# Changing a minibinder against a 4-oxalocrotonate tautomerase family enzyme

Target, a 4-oxalocrotonate tautomerase family enzyme (possibly one domain of it): MKKNKEGIKHHFKSYINCYNLWSKLLMSQIKIYALNQTISQFRPRLSEAIHQALVTSLAYPIEKKFQRFIPMEPENFVYPDDRSDHYVIIEISMFEGRSIEAKQKLIQTIFSNIQNLCDISPQDIEITIFETPKNHWGIRGKNADELELNYHVNV

Starting minibinder: PTKEEKVNELLNEFMRKLQKKMQKHAATPEEDTEAREALEDQMWDLREDFRRRAIKEFGATDDEVQAYVDAGFAALFKAMMALL

The two are predicted to dock like this:
Amino acid sequence: MKKNKEGIKHHFKSYINCYNLWSKLLMSQIKIYALNQTISQFRPRLSEAIHQALVTSLAYPIEKKFQRFIPMEPENFVYPDDRSDHYVIIEISMFEGRSIEAKQKLIQTIFSNIQNLCDISPQDIEITIFETPKNHWGIRGKNADELELNYHVNV
Amino acid sequence: PTKEEKVNELLNEFMRKLQKKMQKHAATPEEDTEAREALEDQMWDLREDFRRRAIKEFGATDDEVQAYVDAGFAALFKAMMALL
Repeated sequence: MKKNKEGIKHHFKSYINCYNLWSKLLMSQIKIYALNQTISQFRPRLSEAIHQALVTSLAYPIEKKFQRFIPMEPENFVYPDDRSDHYVIIEISMFEGRSIEAKQKLIQTIFSNIQNLCDISPQDIEITIFETPKNHWGIRGKNADELELNYHVNV
Repeated sequence: PTKEEKVNELLNEFMRKLQKKMQKHAATPEEDTEAREALEDQMWDLREDFRRRAIKEFGATDDEVQAYVDAGFAALFKAMMALL
């Protein structure tokens, strides 16, 4: 049996709250650089660690994973001696608009998730976030600031 | 038009009006609680208008009204996810 009117109104408000979260739609494109051996050994776990950090830190949609793993030959990957062969560079391009706190949380969550899932030390991980305005993005043939929400309900 | 076509027409009218209110609500500062609450009341009024019209025009039960509303939001969120 459906709840009383107060319960129905509360459920309706939950949709409004969900819309507010999604109205801040975020695009993210991620590049991951490491030695070929590191990628071969850790790619599935690195992929999961990074994506879960976006999901939990930015309310990023779980199904929108856009990642490129770039394997590096040793002669093309130069870094100081205080990093190990597990050294990983992570570059995150995204829409501007998230708070400083949210981005700081994202960075720390990536360090933690990779350490937990891969046993790769934060000493070997470097992360850069590149934010750009929506009107600098082209997505599926349209400027991102011109995307329109069109849909039709058929019940 | 069939009953289904009429229901869909009414439901899409409701969802279009609601989305405009939701956009306004999302753009209203969180600290302006009076304005946000007024918009929430207006959105609820739209839902109740849809309910009354669905009952009058189609003999819908309250369970059917809720299923229509749920389908409207499912379609909306699916479309929002597909934008990117």

All structures here were computed rather than measured, and every statement about binding is a prediction drawn from the score of a modelled interface.

## Design 1: Q19E + F58H

Q19E + F58H left predicted binding about level with the starting baseline. Binder position 19, in helix 1, only grazed the target's Y19, L149 and Y151, whether as an amide or an acid. Position 58, in helix 2, had no steady target contact before or after. Neither change was kept.

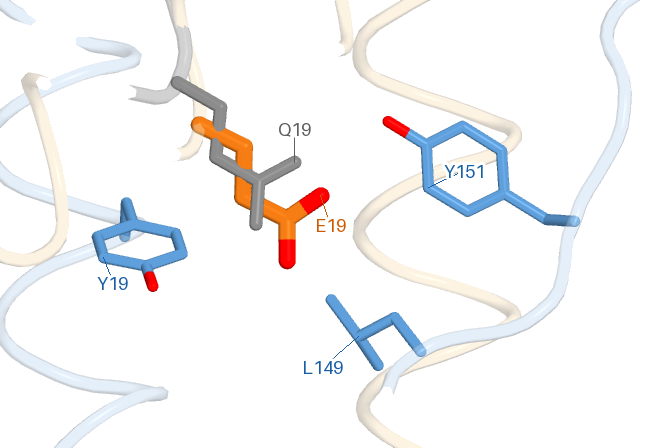
Q19E beside the target's Y19, L149 and Y151, with the old side chain gray, the new one orange and target residues blue. Each close-up shows one of several predicted models, with close polar atoms joined by dashes; a bond that most other predictions lack is treated as absent in the text.

## Design 2: Q66E

With Q66E, the modelled interaction was essentially unchanged. In helix 3, the glutamine had brushed the target's I8 and H11, while the glutamate formed a salt bridge with its K3. Exposed charge pairs often gain little over contact with water, which may explain the result. The baseline stood.

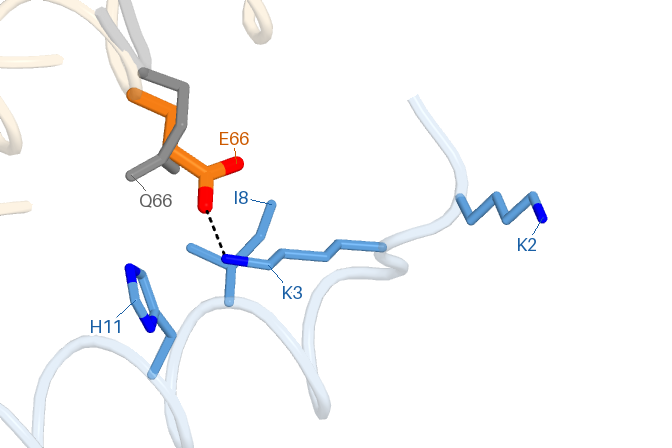
Q66E with the target's K2, K3, I8 and H11.

## Design 3: Q19E + E30D

Q19E + E30D scored about the same as the baseline. The binder's E19 again stayed at the fringe of the target's Y19, L149 and Y151. Its loop residue 30, previously without a steady partner, just reached the target's K24 as aspartate. Neither made a firm contact, and both were dropped.

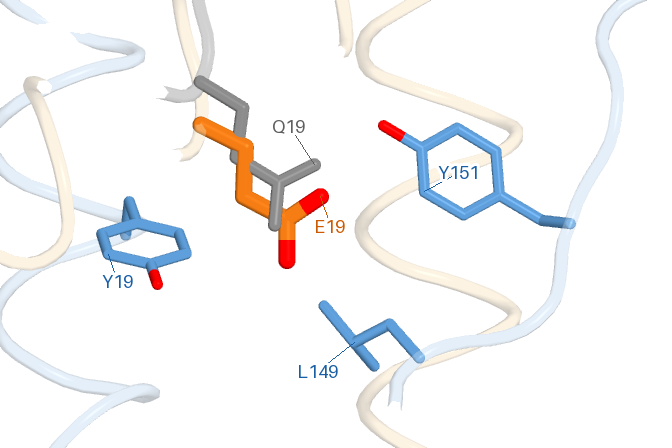
Q19E near the target's Y19, L149 and Y151.

## Design 4: E30D + M43A

The predicted effect of E30D + M43A was neutral. This time the binder's D30 formed a salt bridge with the target's K24, lay against R98 and S99, and hydrogen-bonded to the backbone at G97 and S99. In helix 2, alanine still touched the target's F12 and I16, as methionine had. The loop's gains may have offset a smaller hydrophobic side chain, but the effects could not be separated. The baseline remained.

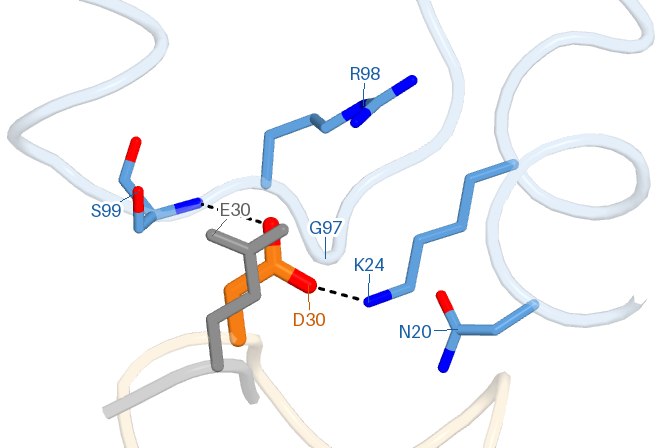
E30D with the target's N20, K24, G97, R98 and S99, the old binder laid onto the new pose.

## Design 5: L76M + L83I

L76M + L83I made binding neither more nor less likely, by the model. In helix 3, residue 76 kept the target's Y19 and Y151 but lost L149. Residue 83 traded the target's L25 for L149, retaining L147 and a backbone hydrogen bond to R140. These swaps seemed merely to redistribute hydrophobic contact and were not adopted.

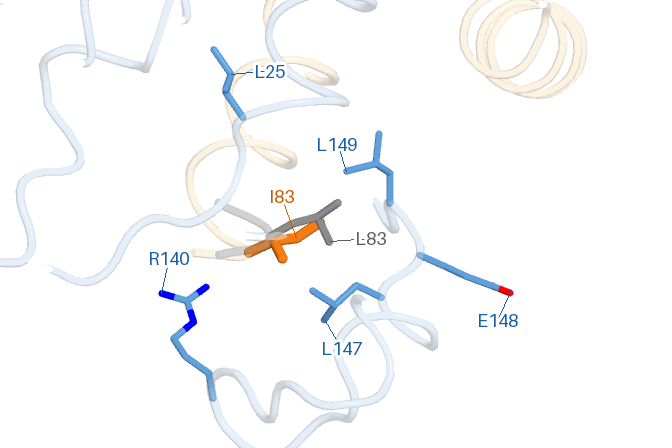
L83I among the target's L25, R140, L147, E148 and L149.

## Design 6: M80W

M80W made no appreciable difference to the score. In helix 3, the tryptophan preserved methionine's contacts with the target's Y19, W22 and L149, added S23 and L26, and hydrogen-bonded to the W22 backbone. The site evidently had room for a large ring, but more contacts brought no predicted advantage, so M80 stayed.

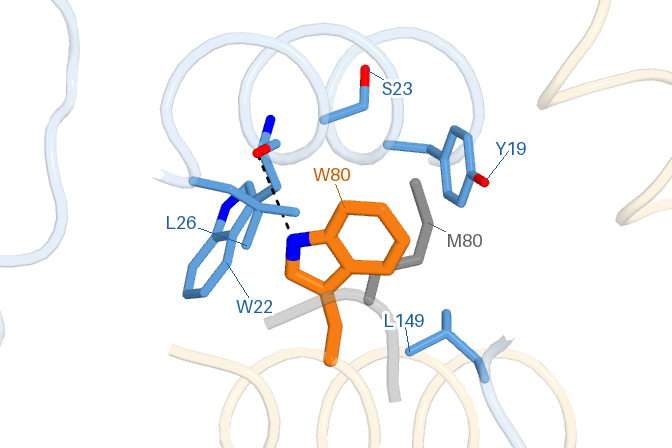
M80W against the target's Y19, W22, S23, L26 and L149.

## Design 7: L18Y

The modelled interaction got weaker with L18Y. Leucine in helix 1 had rested on the target's F12, and tyrosine reached both F12 and I16. The contacts alone did not explain the decline, though a bulkier ring with a polar hydroxyl may have suited this hydrophobic patch poorly. L18 was retained.

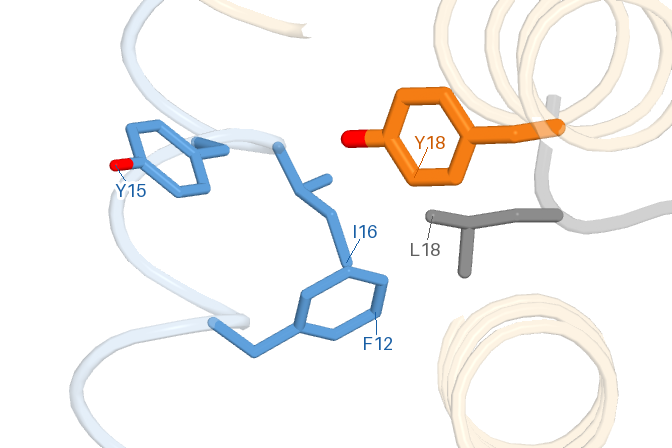
L18Y beside the target's F12, Y15 and I16.

## Design 8: L39F + L84Y

L39F + L84Y was superior by the score and became the baseline. In helix 2, L39 had lacked a steady partner, whereas phenylalanine reached the target's I16. At the binder's C-terminus, tyrosine kept the target's M27 and F95, gave up L25, and added L26, I139 and L147. Both rings plausibly covered hydrophobic surface that leucine had missed, although neither could be credited alone.

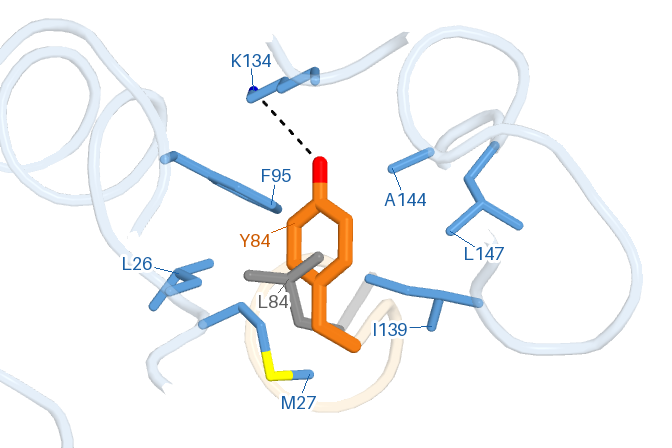
L84Y with the target's L26, M27, F95, K134, I139, A144 and L147.

## Design 9: L11Y

L11Y was much less likely to bind, by the model, and was discarded. Leucine in helix 1 had sat against V153 in the target's C-terminal tail, but tyrosine met Y151 instead. The binder's N8 lost both the target's N154 and its hydrogen bond to the V155 backbone, while the binder's N12 lost H152. The ring was probably too large to let the tail lie along the helix as before.

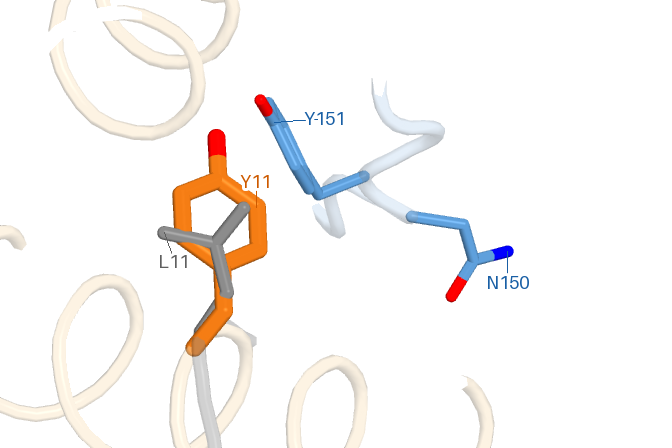
L11Y near the target's N150 and Y151, the old binder laid onto the new pose.

## Design 10: Q19E

On its own, Q19E had a positive predicted effect and joined the baseline. The binder's Q19 had by then been touching the target's L149 and hydrogen-bonding to Y151, while glutamate lay against the target's Y19. That exchange offered no obvious reason for a gain. Q19E had been part of neutral pairs in designs 1 and 3, so its value may have depended on the new baseline or been masked by its earlier partners.

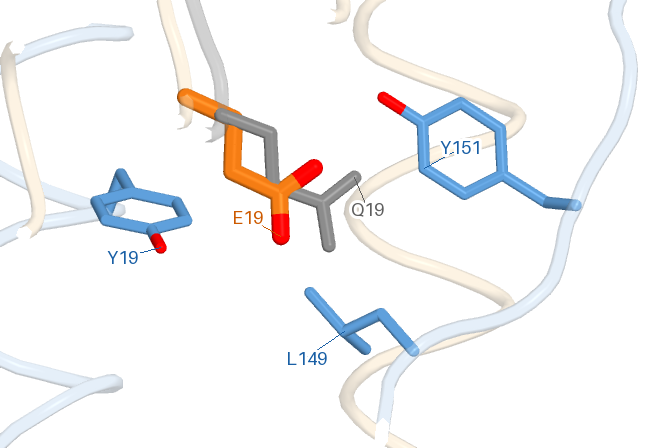
Q19E alongside the target's Y19, L149 and Y151.

## Design 11: F73Y + Y84L

F73Y + Y84L was far inferior by the score, and the binder shifted on the target. In helix 3, F73 had nestled against the target's F12, Y15 and I16; tyrosine kept only Y15 and moved toward S14 and C18. Returning residue 84 to leucine regained the target's L25 but surrendered I139, A144 and L147. A hydroxyl in a hydrophobic cluster, a smaller terminal anchor, or both could have been responsible. Neither change was kept.

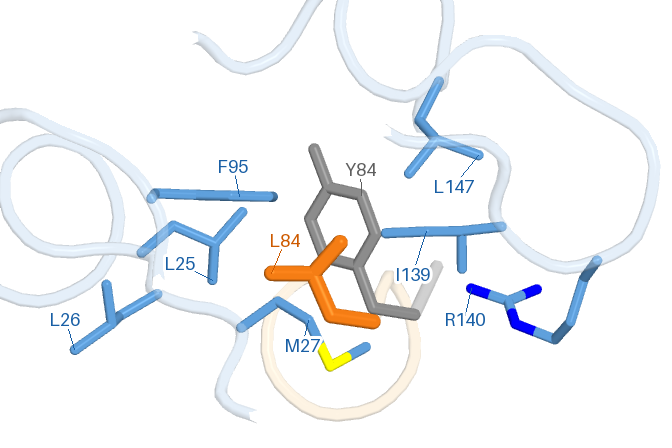
Y84L with the target's L25, L26, M27, F95, I139, R140 and L147.

## Design 12: E40M

The predicted effect of E40M was negative, so E40 stayed. Both side chains at this helix 2 position touched the target's K13 and I16, but methionine removed a negative charge beside the lysine, which may have mattered. Farther away, the binder's E30 lost the target's R98 and S99 and paired with K24 instead.

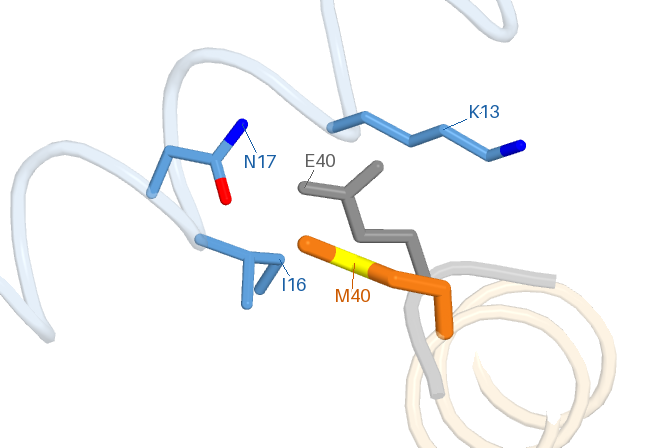
E40M next to the target's K13, I16 and N17.

## Design 13: A82K

A82K made the modelled interaction weaker and was set aside. Near the end of helix 3, both residues hydrogen-bonded through their backbone to the target's R140, so lysine added no contact of its own. Its charge may have been unwelcome near the target's R140 and K64. The binder's E30 also lost R98 and S99 again, leaving the cause uncertain.

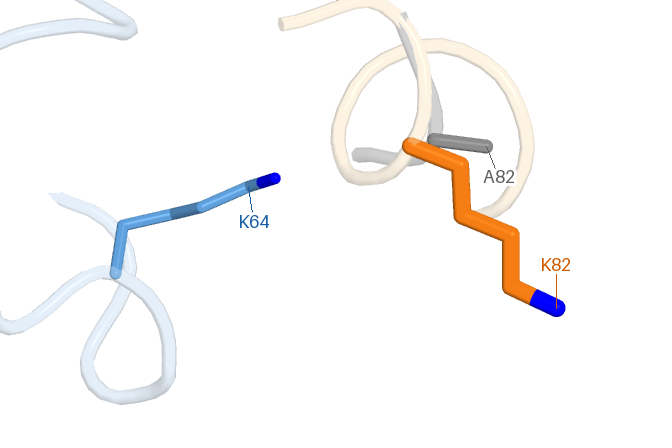
A82K near the target's K64.

## Design 14: M22Q

With M22Q, the modelled interaction got stronger, and the change was carried forward. Methionine in helix 1 had lain against the target's I16 and Y19. Glutamine kept Y19, lost I16 and hydrogen-bonded to N20, suggesting that an amide suited this polar edge of the hydrophobic patch. The binder's R16 also gained a hydrogen bond to the target's Y151, and its F39 reached N20, so part of the benefit may have been indirect.

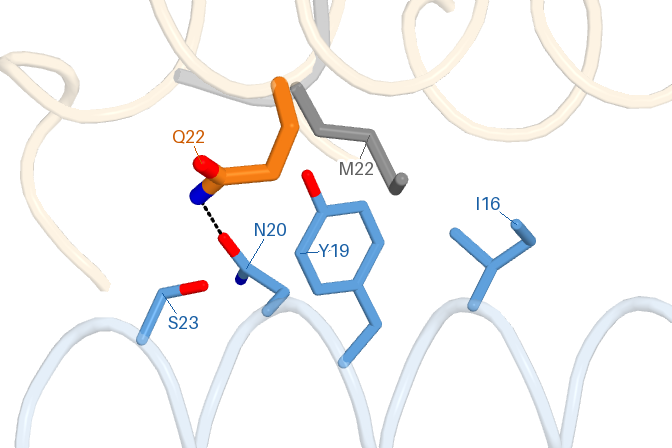
M22Q with the target's I16, Y19, N20 and S23.

## Design 15: D62R

D62R left the prediction about where it was. Neither aspartate nor arginine at this helix 3 position held a steady contact with the target, which probably explains why reversing the charge mattered so little. The baseline was unchanged.

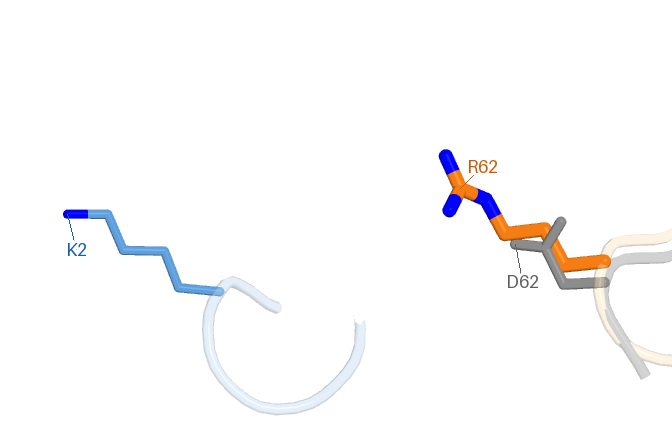
D62R and the target's K2.

## Design 16: F73W + A75S

F73W + A75S had a strongly negative predicted effect and was not adopted. In helix 3, tryptophan kept the target's F12, Y15 and I16 and added Y19, while serine touched Y151 as alanine had. Yet the target's tail rearranged: the binder's N8 exchanged N154 and V155 for H152 and V153, and its N12 lost H152. Extra bulk at 73 or new polarity at 75 could have disturbed the fit.

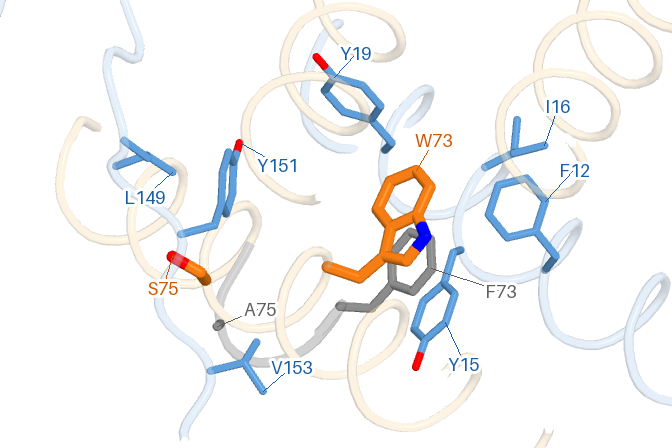
F73W + A75S with the target's F12, Y15, I16, Y19, L149, Y151 and V153.

## The final design

The best design was design 14, carrying Q19E + M22Q + L39F + L84Y. It was far superior to the start by the score, and its interface was predicted with confidence.

Final sequence: PTKEEKVNELLNEFMRKLEKKQQKHAATPEEDTEAREAFEDQMWDLREDFRRRAIKEFGATDDEVQAYVDAGFAALFKAMMALY

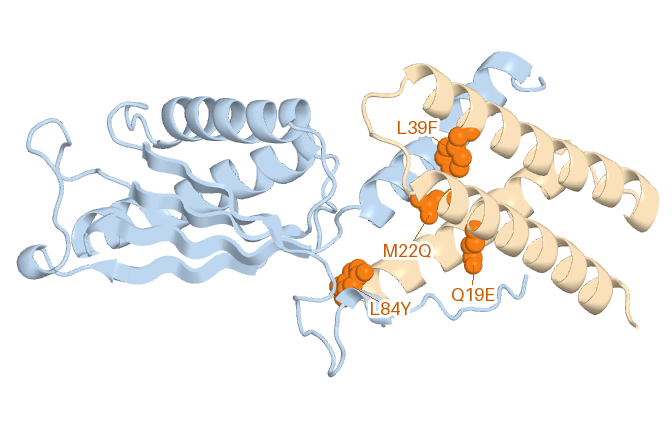
The whole final complex, with the target pale blue, the binder pale orange and side chains that differ from the start as orange spheres.

## What this target wants from a binder

The predictions favored hydrophobic cover for the target's helical face of F12, Y15, I16, Y19 and W22, supplied by the binder's F39, M43, W44, F73, F77, M80 and M81. At its polar edge, they preferred glutamine at binder position 22, facing the target's N20, and glutamate at 40, beside K13. Glutamate at 19 helped once F39 and Y84 were present, and finally hydrogen-bonded to the target's Y151.

The binder's Y84, adopted together with F39, occupied another hydrophobic patch around the target's M27, F95, I139 and L147. The target's tail was held by a compact L11 on V153, flanked by the binder's N8 and N12, whose amides bonded to the tail's backbone.

The predictions disfavored tyrosine at binder positions 11 and 18, methionine at 40 and lysine at 82. Phenylalanine looked safest at 73, although its unfavorable replacements were only tried alongside other changes. Added contacts alone, as with Q66E and M80W, did not improve predicted binding, and every large decline came with a shifted pose or a disturbed target tail.